# Mutating a nanobody against the pilus assembly protein PilL

The target was the type IV pilus assembly protein PilL from Desulfofervidus auxilii.

Target sequence: MRKRWLCLTFIGIMLFFLTHTGFTHGHYYFNGKVNAISKGYINVSGKDFYITQDCRVAIHKKVNGAFFENPASLRDIKIGDWVTVKVIGNLVTEILIERYKR

Starting nanobody (VHH), numbered sequentially along the chain: EVQLQASGGGFVQPGGSLRLSCAASGATSDPIMMGWFRQAPGKEREFVSAIFTRFGVKHYYADSVKGRFTISRDNSKNTVYLQMNSLRAEDTATYYCAWGFDSGGLYLKLYWGQGTQVTVSS

Co-folded model of the target and the binder:
């Protein structure tokens, strides 16, 4: 899995870099696989998070070698999706569905 | 409608202690989350501590406050507290409480208090 992350390098490196840049702000990014999602709850790679009412959802796609972000909703998230979540105190304020890995 | 009243802020010297309180009124169900956030001028609001109750009671702390701050709640479930010990100048901020409830939908409904000022200065 970690080596495949490196093989998907353009967005993965940027997201990995952002999570390791040492920004001391009140948020962080976490990337992983959706194991469960229901009623304000999401489990991403075994970590529990709670979805807030203003949570932004988007789909990242790759078309002809270029990456695009399209607006989406919580209903577009499926078990097994790879996501990047923006987290504040286990509250998720942003979910990016990574559809370029499927 | 849920209303939150935060209190207990004040002016304190470094190394001192304060206890913040956040009382909720108007709730018709049990909360899933009760927590504290803070914001200093010119900075993003940042997480301090929270209690989550949905899958067992869990307590969370920001790394910057672990070992110094303790979150707790009243047995009545209408008040959450933040005990702040060994305070530092960098803890100076407006502290906001937030309570989260099941919305019946796909998200947690958050309500925010007005905030209480904590100033740590020699």
């Amino acid at each position: 899995m970690r080596k495949r992350w490196l093989c998907l390098t353009f967005i993965g490196i940027m997201l990995f870099f952002l999570t390791h840049t040492g920004f001391t702000h009140g948020h962080y990014y976490f990337n992983g696989k959706v194991n469960a999602i229901s009623k304000g709850y999401i489990n991403v790679s075994g970590k529990d998070f709670y979805i807030t009412q203003d949570c932004r959802v988007a789909i990242h796609k790759k078309v002809n070698g270029a990456f695009f972000e399209n607006p989406a909703s919580l209903r577009d998230i499926k078990i097994g999706d790879w996501v990047t979540v923006k987290v504040i105190g286990n509250l998720v304020t942003e979910i990016l569905i990574e559809r370029y890995k499927r | 409608e849920v209303q939150l009243q935060a209190s207990g802020g004040g002016f304190v010297q470094p190394g001192g202690s304060l206890r913040l309180s956040c009382a909720a009124s108007g709730a018709t169900s049990d909360p899933i989350m009760m927590g504290w956030f803070r914001q200093a001028p010119g900075k993003e609001r940042e997480f301090v501590s929270a209690i989550f109750t949905r899958f067992g009671v869990k307590h969370y702390y920001a790394d910057s406050v672990k070992g110094r701050f303790t979150i707790s709640r009243d047995n009545s479930k209408n008040t959450v507290y933040l005990q702040m010990n060994s305070l530092r100048a960098e803890d100076t901020a407006t502290y906001y409480c937030a309570w989260g409830f099941d919305s019946g939908g796909l998200y947690l409904k958050l309500y925010w208090g007005q905030g209480t000022q904590v100033t740590v200065s020699s």

All structures and outcomes here were predicted rather than measured, and real binding may differ.

Trial 1. The CDR2 mutations R54Y+F55H scored far above the starting design, which had no reliable placement on the target. The binder's new Y54 hydrogen-bonded to target S38 and lay against target K39, Y41 and Y50, while its H55 also met target Y41. Ring packing against the two target tyrosines may have settled the loop, although neither mutation could be credited separately. This variant became the current lead.

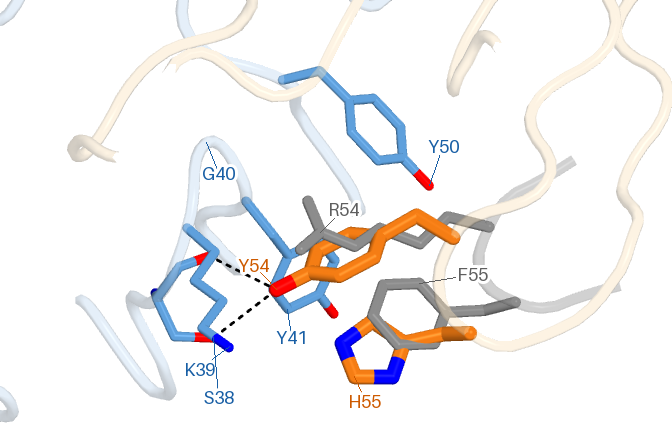
R54Y+F55H near target S38, K39, Y41 and Y50, with old side chains in gray, new ones in orange and target residues in blue. Each close-up shows one of several predicted models, with close polar atoms joined by dashes; some don't hold up in repeat predictions, and the text doesn't count them.

Trial 2. With F52L in CDR2 and L108W in CDR3, the design scored far below the current lead. Binder F52 had rested on target Y50 and L91. Binder L108 had also touched target Y50, and its backbone had hydrogen-bonded to the backbone of target I51 and Q53. Shrinking one partner of that tyrosine while enlarging another left no dependable pose, and either change could have been responsible.

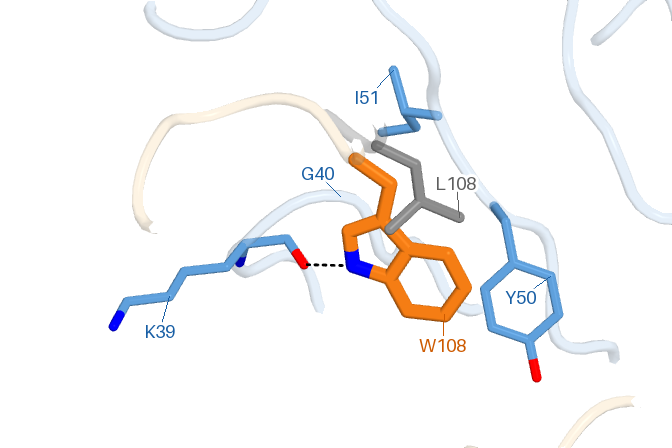
L108W, shown with target K39, G40, Y50 and I51.

Trial 3. F52L alone also scored far below the current lead. The binder again lacked a credible position, so this mutation was enough to account for the previous result. Leucine is hydrophobic like phenylalanine, but it has no flat ring, which suggested that shape mattered in the space beside target Y50 and L91.

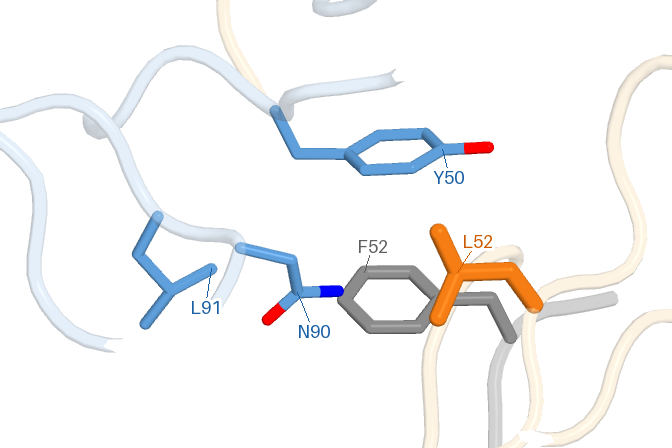
F52L beside target Y50, N90 and L91.

Trial 4. Y54H+Y107R scored below the current lead. Binder H54 kept the hydrogen bond to target S38 and the contact with Y41, but the smaller ring no longer reached target K39 or Y50. In CDR3, Y107 had covered target I51, T52, Q53 and L74; arginine gave up I51, touched C55 and hydrogen-bonded to the target backbone at Q53 and C55. Neighbouring contacts changed too, with binder L106 leaving target R75 and meeting S38. The added polar bonds apparently did not make up for the lost packing, though the cost could not be assigned to one mutation.

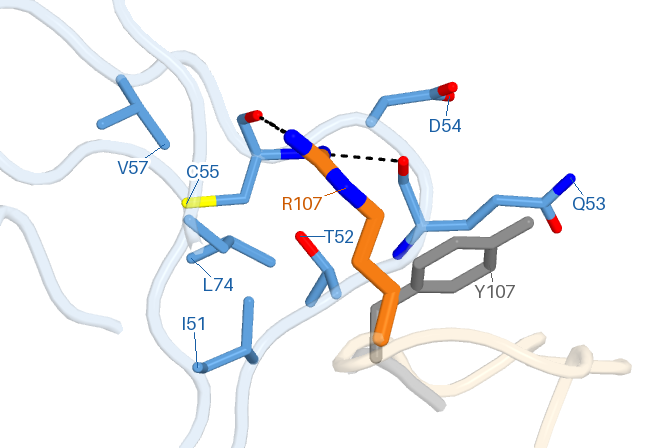
Y107R among target I51, T52, Q53, C55 and L74.

Trial 5. The pair M33P+Y107V fell far below the current lead, and the variant could not be placed with confidence. In CDR1, M33 had touched target L91, while binder Y107 had spanned target I51 to Q53 and L74. Proline restricts the backbone and valine has much less reach than tyrosine, so a distorted loop and lost packing were both plausible causes.

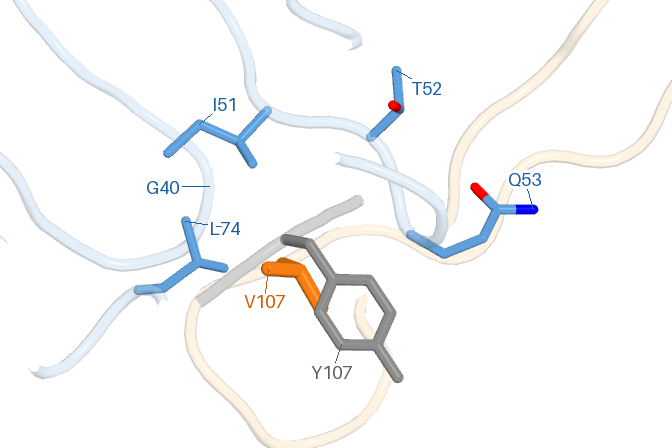
Y107V laid onto the earlier design's pose, with target G40, I51, T52, Q53 and L74.

Trial 6. L108I scored about level with the current lead and was not kept. The isoleucine preserved the contact with target Y50 and the backbone bonds to target I51 and Q53, and it added packing against target G40. Binder Y54 gained a bond to the backbone of target K39, while a few contacts lapsed, including that of binder Y107 with target L74. Either aliphatic isomer seemed to suit position 108.

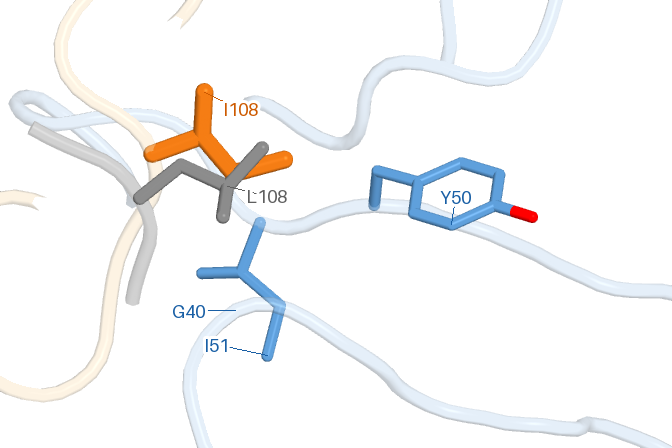
L108I next to target G40, Y50 and I51.

Trial 7. Y54M made little difference, scoring on a par with the current lead, which stayed in place. Methionine lay against target Y41 and Y50 but had neither the hydrogen bond to target S38 nor the contact with K39. This suggested that covering the two target tyrosines was the main job of binder position 54, and that a flexible hydrophobic chain could do it without a ring or hydroxyl.

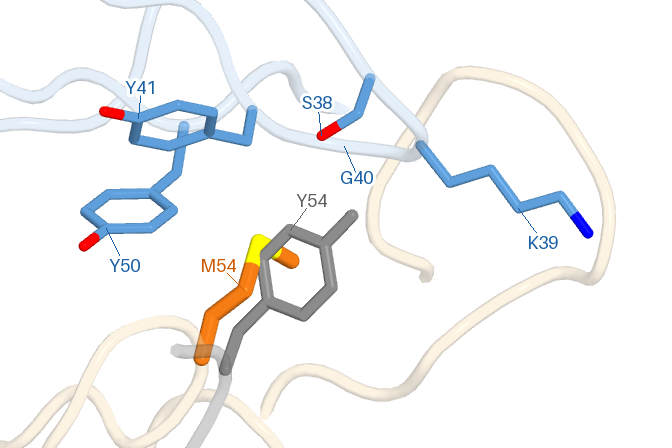
Y54M with target S38, K39, Y41 and Y50.

Trial 8. Y54R+K58T scored far below the current lead, with no trustworthy pose. The first mutation restored the starting arginine, putting a charge where binder Y54 had packed beside target K39, itself positive. The second removed the salt bridge from binder K58 to target D48. CDR2 may have lost two supports at once, but their shares could not be separated.

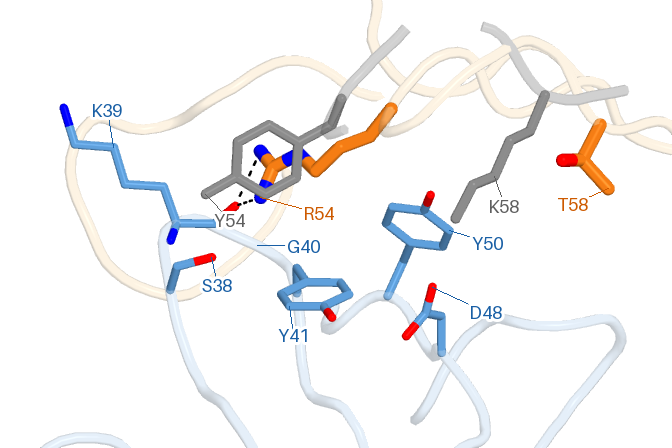
Y54R+K58T, shown with target S38, K39, Y41, D48 and Y50.

Trial 9. F52H+L108I scored above the current lead and replaced it. Binder H52 kept a flat ring against target Y50 and exchanged the contact with target L91 for packing and a hydrogen bond with N90. Binder I108 met target G40 and Y50 and retained the backbone bond to I51. Elsewhere, binder I32 reached target Y50, while binder M33, F47 and Y60 lost some packing. Since L108I alone had been neutral, the gain probably came from F52H or from the combination. Unlike leucine, histidine offered both a ring and a polar partner for the target's asparagine.

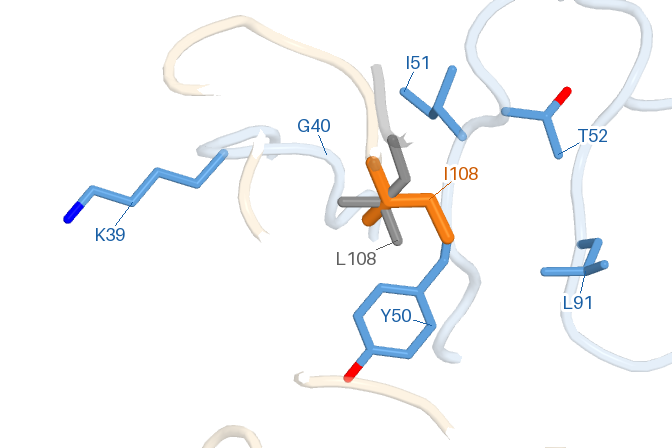
L108I among target G40, Y50, I51 and L91.

Trial 10. The variant H52K+I108W scored far below the new lead and had no convincing binding position. Lysine replaced the ring that had fitted against target Y50 and N90 with a flexible, charged chain. Tryptophan added bulk where binder I108 had sat close to the target backbone at G40 and I51. Crowding was possible, but tryptophan at 108 had been tried only alongside loss of the ring at 52, so its own effect remained unknown.

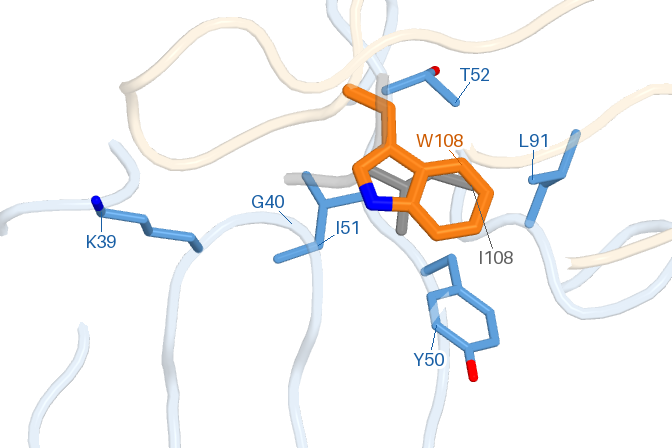
I108W with target G40, Y50, I51 and L91.

Trial 11. G105W+Y107R, both in CDR3, came in far below the current lead. Binder G105 had only grazed target K39 and G40, whereas Y107 had lain across target I51, T52, Q53 and L74. No reliable pose remained after the change. Arginine at 107 had still allowed one in trial 4, so the bulky tryptophan may have added to the damage, although the two designs also differed elsewhere.

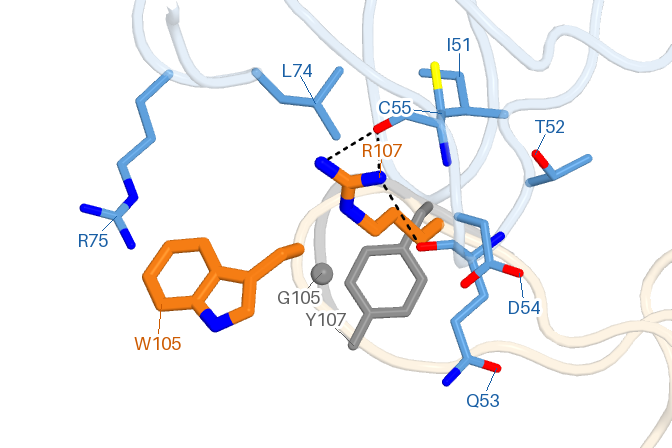
G105W+Y107R near target I51, T52, Q53, L74 and R75.

Trial 12. Y54R+K58T, repeated on the lead carrying H52 and I108, scored below it. In this lead, binder Y54 had packed only against target Y41, and K58 had scarcely reached target D48. This time the pose survived: binder R54 lay along target Y41 and Y50 and bonded to the backbone of K39, while T58 made no lasting contact. In CDR3, L106 lost target R75 and Y107 lost target L74, which may have outweighed new packing by binder M33 and F47. The milder drop than in trial 8 suggested that the cost of this pair depended on the surrounding sequence.

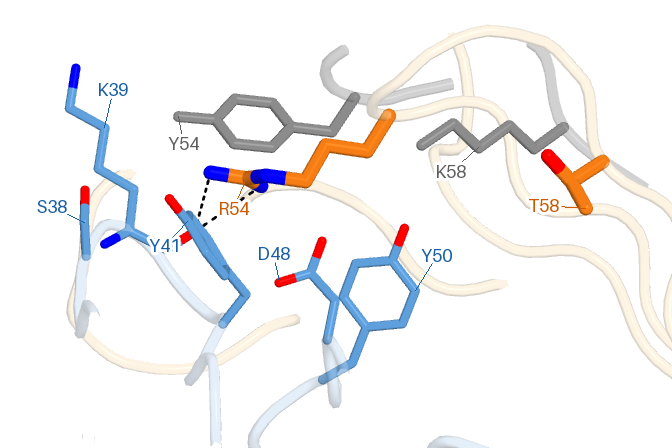
Y54R+K58T beside target S38, K39, Y41, D48 and Y50.

Trial 13. I32V+A50G scored roughly even with the current lead and was not carried forward. In CDR1, V32 kept the packing against target Y50 and added a hydrogen bond to it through the binder backbone. Binder position 50 had no steady contact as either alanine or glycine. The smaller side chains seemed to be tolerated, but the extra bond and a new contact between binder L110 and target L91 brought no net benefit.

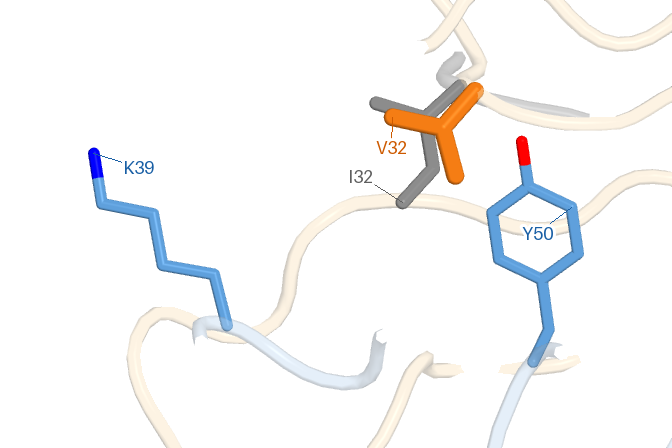
I32V next to target K39 and Y50.

Trial 14. With I32D+Y107L, the design scored far below the current lead and could no longer be positioned reliably. Aspartate introduced a charge where binder I32 had made a nonpolar contact with target Y50, and shielding a charge from water is usually costly. Leucine at binder position 107 lacked the broad ring that had stretched from target I51 to L74. Either loss could have explained the result.

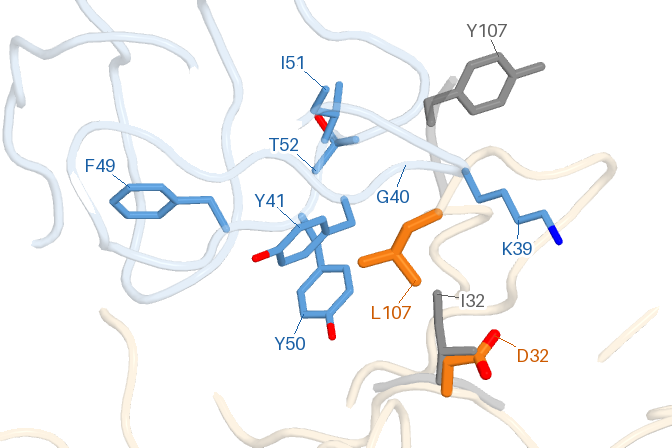
I32D+Y107L laid onto the earlier design's pose, with target K39, Y41, Y50, I51 and T52.

Trial 15. G105M scored above the current lead and took its place. Like the glycine before it, methionine only brushed target K39 and G40. Elsewhere, binder M33 gained packing against target Y50, and binder Y107 lost its contact with target T52. These contacts did not clearly explain the gain. Replacing a flexible glycine may have steadied CDR3.

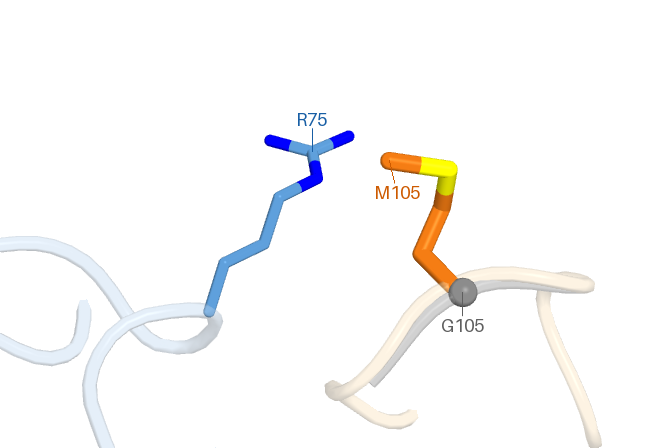
G105M, shown with target R75.

Trial 16. V57I+Y107T scored far below the current lead. Binder position 57 made no persistent contact before or after. Binder T107 touched target I51, T52 and Q53 but did not reach L74 as the tyrosine had. Binder Y54 and D102 both lost target K39, although L106 gained a backbone bond to target G40. The shortened side chain at 107 was the likelier cause, but an indirect effect of V57I was not excluded.

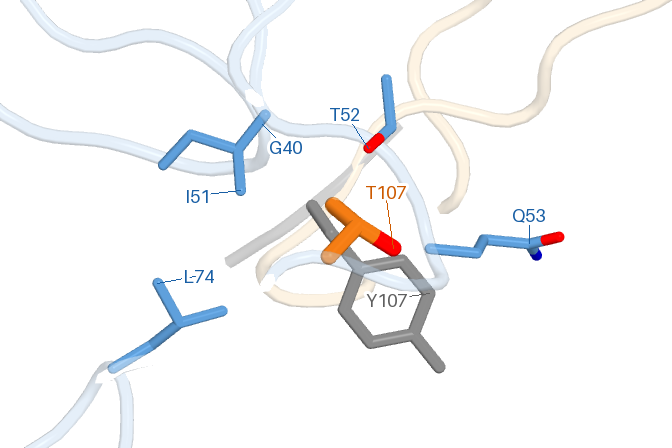
Y107T among target G40, I51, T52, Q53 and L74.

Trial 17. L106G+Y107T also landed far below the current lead. Binder L106 had leaned on target L74 and R75; glycine lost both and made a backbone bond to target G40 instead. Threonine again missed target L74, so neither binder position held the target's helical patch. The pose shifted, and binder I32 and M33 came away from target Y50. Together the two larger side chains had probably helped to fix the binder's orientation.

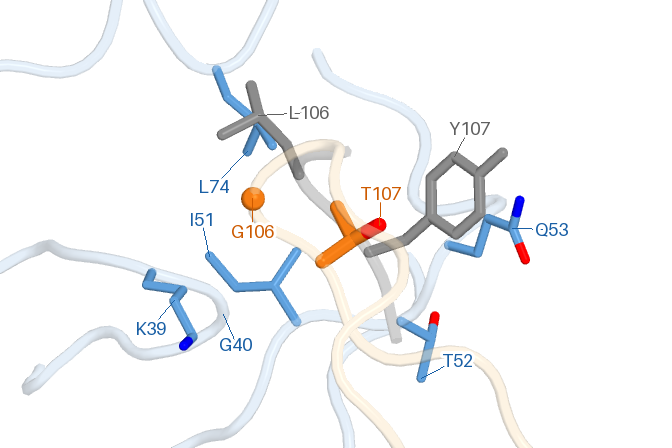
L106G+Y107T with the old binder laid onto the new pose, near target G40, I51, T52, Q53 and L74.

The best design overall came from trial 15 and carried F52H+R54Y+F55H+G105M+L108I. It scored far above the start, and its interface was predicted with moderate confidence.

Final sequence: EVQLQASGGGFVQPGGSLRLSCAASGATSDPIMMGWFRQAPGKEREFVSAIHTYHGVKHYYADSVKGRFTISRDNSKNTVYLQMNSLRAEDTATYYCAWGFDSGMLYIKLYWGQGTQVTVSS

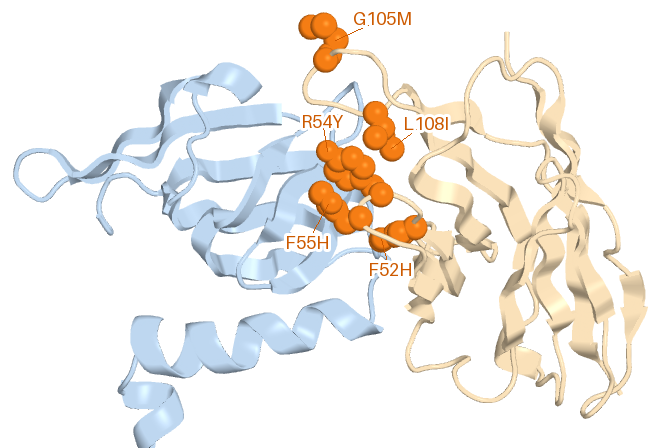
The whole final complex, with the target in pale blue, the binder in pale orange and the side chains that differ from the start as orange spheres.

The predictions favored a binder that surrounded target Y50, here with I32, M33, H52, Y54 and I108 from all three CDRs. Binder position 52 did best with a flat ring, particularly a histidine able to hydrogen-bond to target N90. Position 54 suited a large uncharged side chain, tyrosine or methionine, over target Y41 and Y50. Position 108 accepted leucine or isoleucine, with its backbone bonded to target I51. Around this core, binder K58 and Y60 engaged target D48, and the framework residues F37, F47 and W112 covered target I88 to L91, though none of these was tested alone.

In CDR3, the predictions favored methionine over glycine at 105, and leucine at 106 and tyrosine at 107 reaching the target helix around L74. Every variant that replaced binder Y107 scored below its lead, although each carried a second mutation. The clearest change to avoid was leucine in place of the ring at 52, and the pair Y54R+K58T was disfavored both times. Tryptophan at 105 or 108, a charge at 32 or 52, proline at 33 and glycine at 106 appeared only in poorly scoring pairs, so they warrant caution without being individually ruled out.